Biochemist: A methionine sits on a helix in the middle of this site on YcgF, the blue light- and temperature-regulated antirepressor from Vibrio. Facing it is a minibinder of 64 residues.

The target sequence is: MPLSRLIYASTMSTECNIDEIDRILASARTHNERNRVSGVLHYSNRYFFQYLEGEMAQVEDTYERIMVDPRHAALRLIDLSVVRERAFGDWTMAYVPESASLAALHQKFCGGEVFDPRSLSLAEALQVFEAFKHCLPTAHCERLRERHVLSTTRLGLGE

The starting binder is: QVYRLAFRLLPGRFILYEFYREDPNSDEVFIAKITDMSASNSGSSSTTTQRFTKKEIEKLKKNR

This is the structural model for those sequences.
Amino acid sequence: MPLSRLIYASTMSTECNIDEIDRILASARTHNERNRVSGVLHYSNRYFFQYLEGEMAQVEDTYERIMVDPRHAALRLIDLSVVRERAFGDWTMAYVPESASLAALHQKFCGGEVFDPRSLSLAEALQVFEAFKHCLPTAHCERLRERHVLSTTRLGLGE
Amino acid sequence: QVYRLAFRLLPGRFILYEFYREDPNSDEVFIAKITDMSASNSGSSSTTTQRFTKKEIEKLKKNR
């Protein structure tokens, strides 16, 4: 089964607030565990920016759920392509919040006070997600727990 | 916004319908913002609008 990557950006709906992010993450982690989807979610200044990996059908099903989710608006599909290996396979859904340590990254790609990932090219989006990998060292224990949960989703997988 | 419907046309190509009441005080007629989106280098998607009755929306749901 070929492994696929999907990258999208959206805005948080005006009927939704930042307290909803924990519920979004919990729902995503449950769904992704069941469907062998891995990924990263970044939220900054009402923009969602997400990287998903898994079997093509499961990744497309996940995006369809996001398309009809009232917490998301103004969606842009940046990429859907076949890849050779997972970039975030340890995570059912890693979370990268807005932080001061990301300000230089946001300035580099968006040039202003507002990081709007809907304006990024695929190449730029990939560079941002690569930088996110390096911003996750403080989540080591959570990463191990998420890896453990992800690993037990399909008992007997020798991956 | 009252309803959303999503369709997968082809691998990597999706259509999103977003329905809004034409008259805020009535559920009989809706304006749909219809977005045809695909992953592409240009990031292009097309958006059109179309008027739908309540009956037409129910028919569209059946054809998913």

How does the binder meet that methionine?

Structural biologist: It surrounds it. The target's Met67 lies against Ala6, Phe14, Leu16 and Met37, from the binder's first three strands. Nearby, binder Arg8 forms salt bridges with the target's Glu60, Asp61 and Glu64, while binder Arg4 reaches the end of the helix and the loop that follows. All the structures and outcomes here are computed, so statements about binding describe the predicted quality of the interface, with no experiment behind them.

Biochemist: Take the starting binder as the current lead. What does Q50E, in its fourth strand, do?

Structural biologist: Predicted binding is essentially unchanged. Neither glutamine nor glutamate makes a lasting contact with the target from here, so the new negative charge has no evident partner. The current lead keeps Gln50.

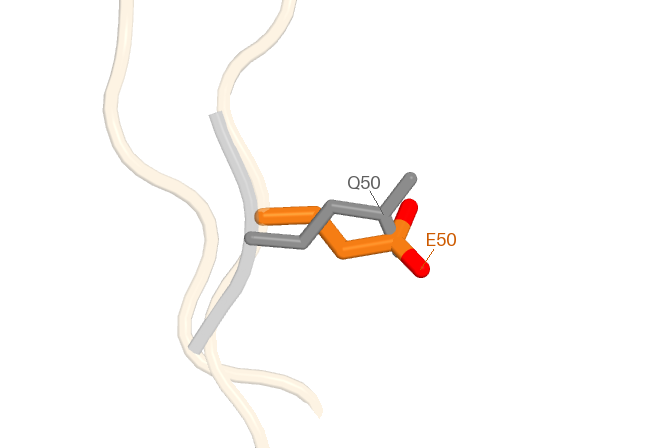
The binder mutation Q50E, with the old side chain in gray and the new one in orange; target residues, blue in the close-ups, are too distant to appear here. Throughout, dashed lines are the polar contacts of just the one model drawn; only those that persist from model to model count as bonds in the text.

Biochemist: And M37R, in the third strand?

Structural biologist: Predicted affinity decreases. Binder Met37 rests against the target's Tyr63 and Met67, and with arginine the binder cannot be placed reliably, so there are no new contacts to trust. My inference is that a charged group is a poor substitute for methionine on this largely nonpolar patch. Met37 stays.

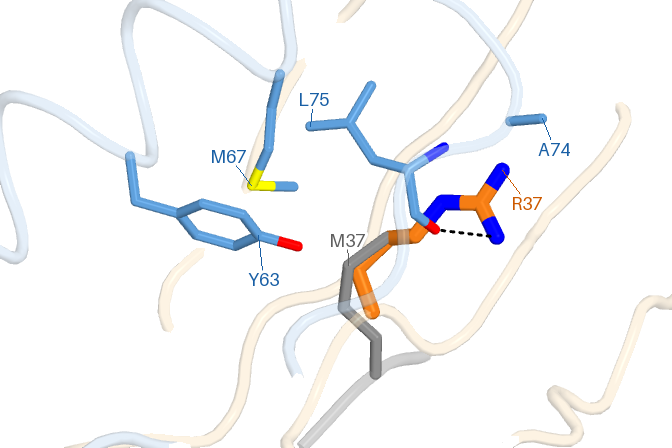
The binder mutation M37R, with target residues Tyr63, Met67, Ala74 and Leu75.

Biochemist: What about S45Q, in the fourth strand?

Structural biologist: The predicted effect is positive. Binder Ser45 has no consistent contact with the target, whereas glutamine forms a hydrogen bond to the backbone of the target's Leu75. The longer side chain probably carries its amide across a gap that serine cannot span. This variant becomes the current lead.

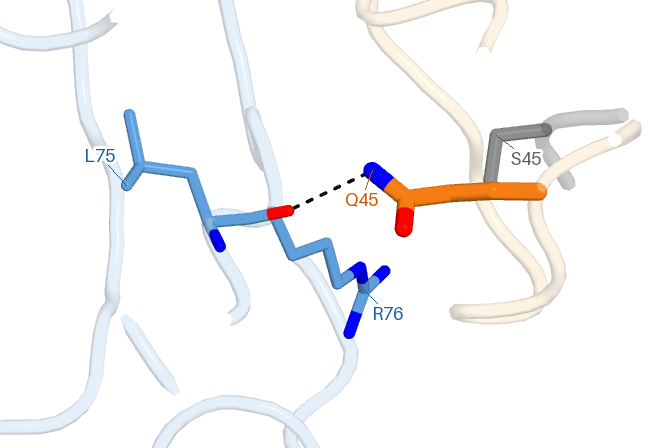
The binder mutation S45Q, beside target residues Leu75 and Arg76.

Biochemist: How does P11S fare, in the loop between the first two strands?

Structural biologist: Predicted affinity falls sharply. Binder Pro11 only grazes the target's Glu60, yet the serine variant has no dependable binding arrangement. So slight a contact does not explain the loss. Proline restricts the backbone, and it may hold this turn in a shape that positions the neighboring binder residues Arg8, Gly12 and Phe14. The proline is retained.

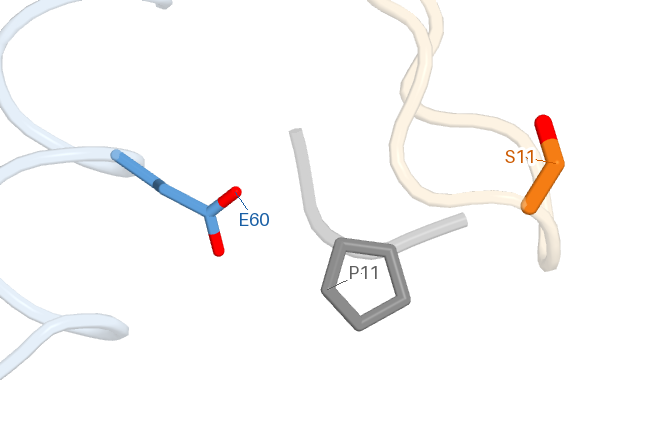
The binder mutation P11S, with the variant overlaid on the current lead's pose near target residue Glu60.

Biochemist: What happens with I15R, in the second strand?

Structural biologist: Predicted affinity rises sharply. Isoleucine and arginine alike only brush the target's Met67, and the differences appear elsewhere. The target's Leu80 loses its contact with binder Phe14 and gains one with binder Ala39. Binder Met37 now settles against the target's Tyr63, giving up a backbone hydrogen bond to that residue and a contact with the target's Leu75.

These small rearrangements do not clearly account for so large a gain. Neighboring side chains on a strand point in opposite directions, so position 15 probably faces away from the surface formed by the binder's Phe14 and Leu16. Arginine may suit that other face, though this is conjecture. I15R joins S45Q in the current lead.

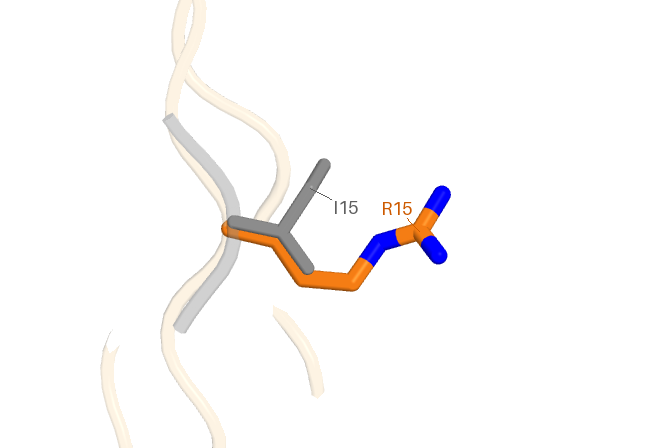
The binder mutation I15R, with no target residue near enough to be drawn.

Biochemist: What does A39L do, in the loop after the third strand?

Structural biologist: Predicted binding is reduced. Binder Ala39 nestles against Leu77, Asp79 and Leu80 on a target strand. Leucine still meets Leu77 and Asp79 but loses Leu80. The extra bulk may keep the loop from lying close, so that a larger hydrophobic residue ends up reaching less of the strand. The mutation is dropped.

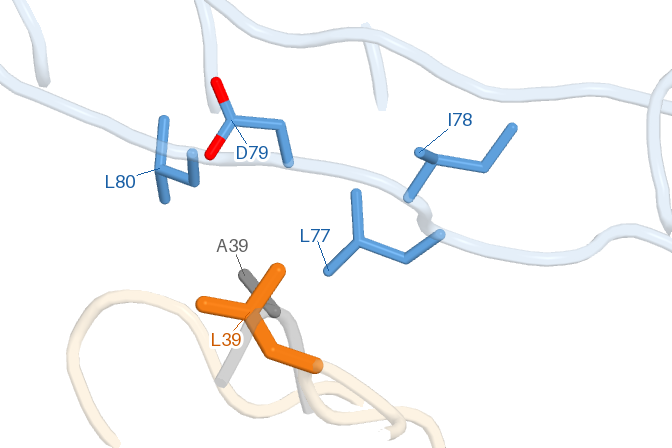
The binder mutation A39L, with target residues Leu77, Ile78, Asp79 and Leu80.

Biochemist: And A39S, at the same position?

Structural biologist: The predicted effect is about neutral. Serine preserves alanine's contacts with the target's Leu77, Asp79 and Leu80. Taken with the leucine variant, this suggests that small size matters more here than hydrophobicity. The current lead keeps Ala39.

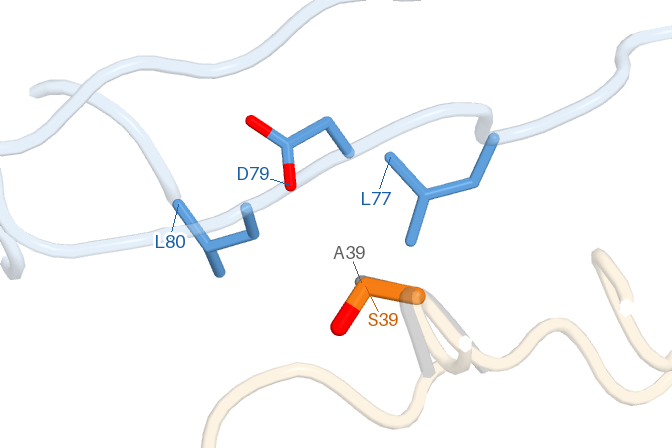
The binder mutation A39S, with target residues Leu77, Asp79 and Leu80.

Biochemist: Back in the second strand, how does L16Y compare?

Structural biologist: The predicted effect is strongly negative. Tyrosine lies against the target's Met67 as leucine does, and binder Met37 even regains its contact with the target's Leu75, so the contacts alone leave the result unexplained. Possibly the broad ring and its hydroxyl fit awkwardly into a space that suits leucine. Leu16 stays.

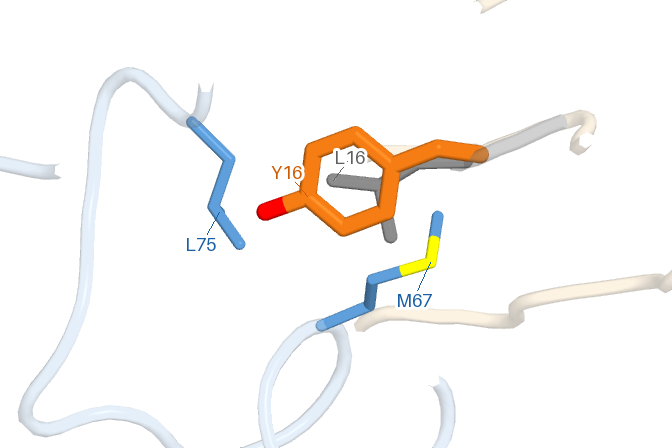
The binder mutation L16Y, next to target residues Met67 and Leu75.

Biochemist: What about L16V?

Structural biologist: Predicted affinity decreases steeply. Valine is a carbon shorter and only skims the target's Met67, where leucine makes firm contact. With both a larger and a smaller residue faring badly, I infer that this position needs a close match in length and shape. The current lead again keeps leucine.

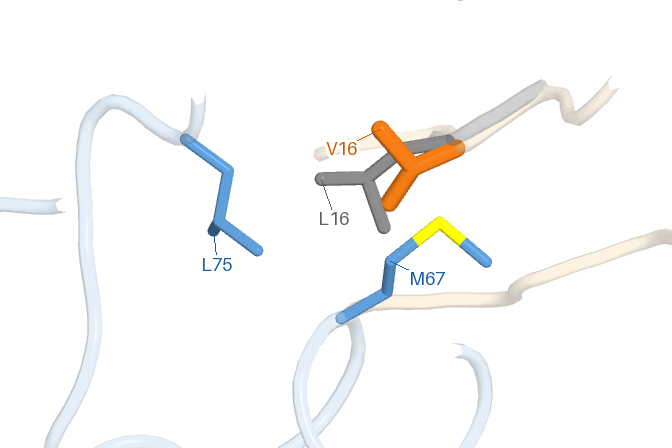
The binder mutation L16V, next to target residues Met67 and Leu75.

Biochemist: In the first strand, what is the effect of R4P?

Structural biologist: Predicted binding is greatly reduced. Binder Arg4 hydrogen-bonds to the backbone of the target's Met67, Asp69 and His72, and leans on Val68. Arginine suits such a spot, because the end of a helix leaves carbonyl oxygens free to accept hydrogen bonds. Proline keeps only the Val68 contact, and the binder shifts on the target. Losing those bonds is the likely cause, and proline may also distort the strand. Arg4 is retained.

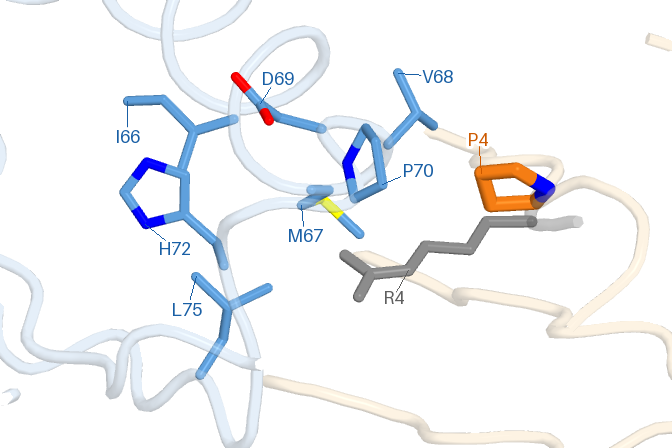
The binder mutation R4P, with target residues including Met67, Val68, Asp69 and His72.

Biochemist: How about G12R, in the loop after that strand?

Structural biologist: Predicted affinity holds about level. The backbone of binder Gly12 hydrogen-bonds to the target's Glu60. Arginine loses that bond but lies along the target's Leu80 and bonds to its backbone, and binder Phe14 picks up Leu80 too. It looks like an even trade of one anchor for another. The current lead keeps Gly12.

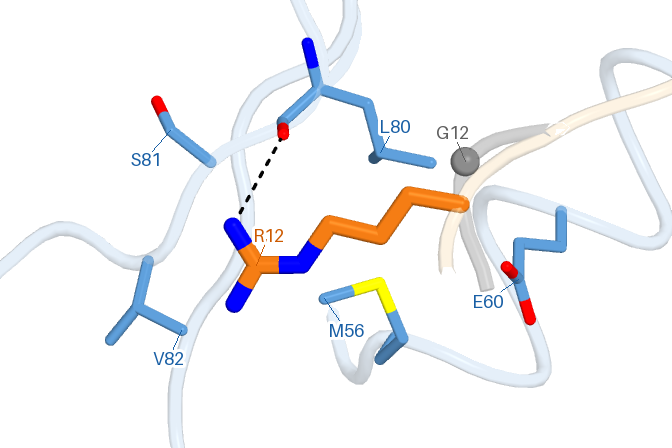
The binder mutation G12R, with target residues Met56, Glu60, Leu80, Ser81 and Val82.

Biochemist: And L10G, at the end of the first strand?

Structural biologist: Predicted affinity increases. Both leucine and glycine make only marginal contact with the target's Glu60, so no new interaction at this position explains it. Glycine allows backbone angles that other residues resist, which might help the adjoining turn settle. L10G is carried into the current lead alongside I15R and S45Q.

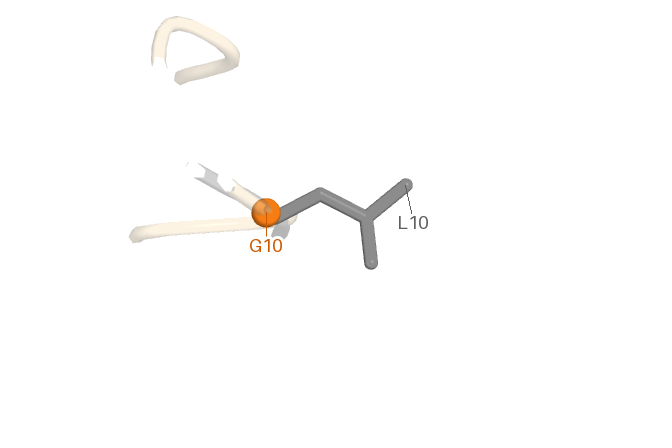
The binder mutation L10G, with no target residue within drawing range.

Biochemist: Returning to position 4, what does R4F do?

Structural biologist: Predicted affinity falls a long way. With phenylalanine, the binder has no well-defined placement on the target. An aromatic ring offers bulk but cannot replace arginine's hydrogen bonds to the target backbone at Met67, Asp69 and His72. Proline cannot either, which supports the idea that those bonds are what this position supplies. Arg4 stays.

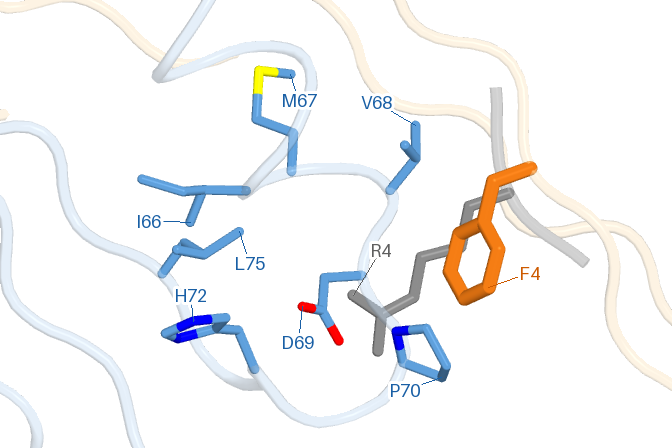
The binder mutation R4F, with target residues including Met67, Val68, Asp69 and His72.

Biochemist: What about D36E, in the third strand?

Structural biologist: Predicted binding is effectively unchanged. The mutation keeps the charge and adds a methylene group, and neither side chain engages the target in any sustained way. Asp36 remains in the current lead.

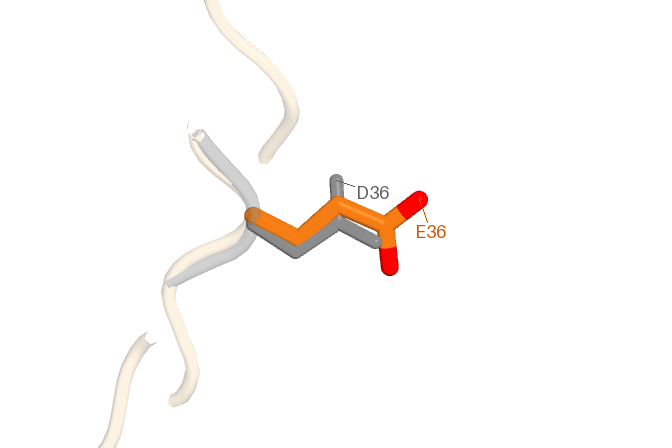
The binder mutation D36E, with no target residue close enough to show.

Biochemist: How does F14I, in the second strand, come out?

Structural biologist: There is a large decrease in predicted affinity. Binder Phe14 spans Glu60, Tyr63, Glu64 and Met67 on the target helix and reaches Leu77 on the adjacent target strand. The isoleucine variant yields no trustworthy pose. A smaller, branched side chain presumably cannot fill the space the flat ring occupies. The mutation is not kept.

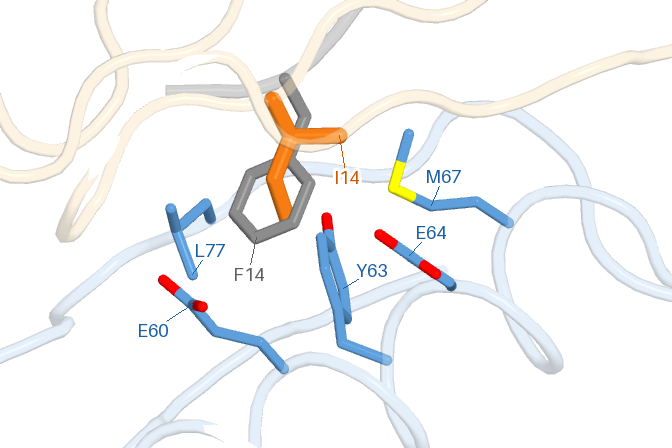
The binder mutation F14I, among target residues Glu60, Tyr63, Glu64, Met67 and Leu77.

Biochemist: And F14L?

Structural biologist: Here too the predicted effect is strongly negative. The binder's placement is again uncertain, so I cannot say which of the ring's contacts survive. Leucine and isoleucine branch differently and both fare badly, which suggests that hydrophobicity is not enough without the ring's size and shape. Phe14 stays.

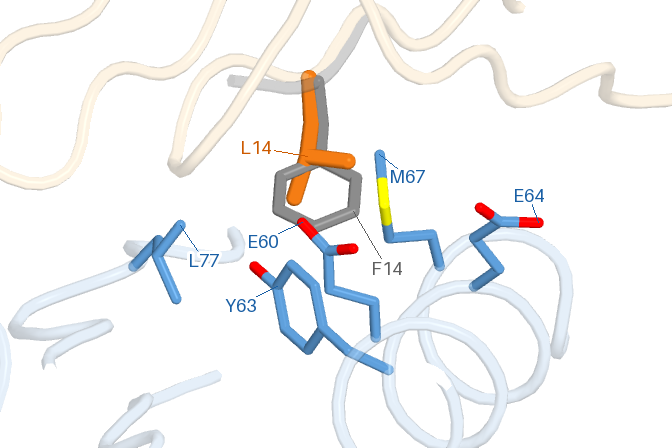
The binder mutation F14L, among target residues Glu60, Tyr63, Glu64, Met67 and Leu77.

Biochemist: Which variant ranks highest overall?

Structural biologist: The one combining L10G, I15R and S45Q, whose predicted binding is greatly improved over the start and whose interface is modelled with confidence.

Its sequence is: QVYRLAFRLGPGRFRLYEFYREDPNSDEVFIAKITDMSASNSGSQSTTTQRFTKKEIEKLKKNR

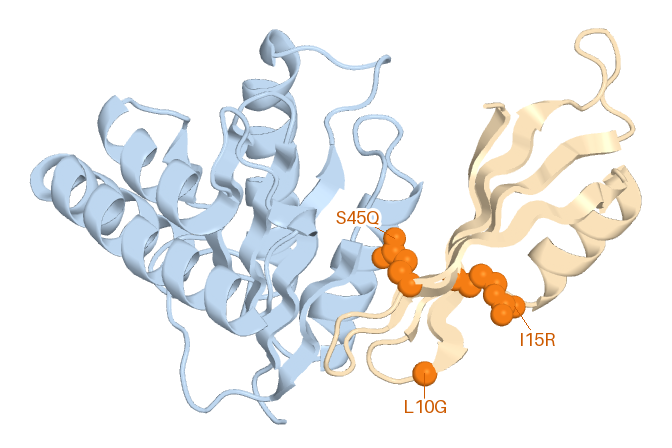
The whole final complex, with the target in pale blue, the binder in pale orange and the side chains that differ from the start as orange spheres.

Biochemist: So what does this target want from a binder?

Structural biologist: The predictions favor a closely fitted nonpolar center. Binder Phe14 and Leu16, with Ala6 alongside, enclose the target's Met67, while binder Met37 covers the target's Tyr63 and Leu77 in the final design.

Around that center they favor polar groups with enough reach. Binder Arg4 bonds to the target backbone where the helix ends, and binder Gln45 to the backbone of the target's Leu75. Binder Arg8 pairs with the target's Glu60 and Glu64, and the binder backbone at Gly12 and Ser42 bonds to the target's Glu60 and Arg76, respectively, although no variant tests Ala6, Arg8 or Ser42. Binder position 39 does best with a small residue, alanine or serine. Gly10, Pro11 and Arg15 are also favored in the binder despite little direct contact, perhaps because they shape it.

The changes to avoid, on these predictions, are removing the hydrogen-bond donors at binder position 4, trading the proline at 11 for serine, making 14 aliphatic, enlarging or shortening 16, putting a positive charge at 37 and adding bulk at 39.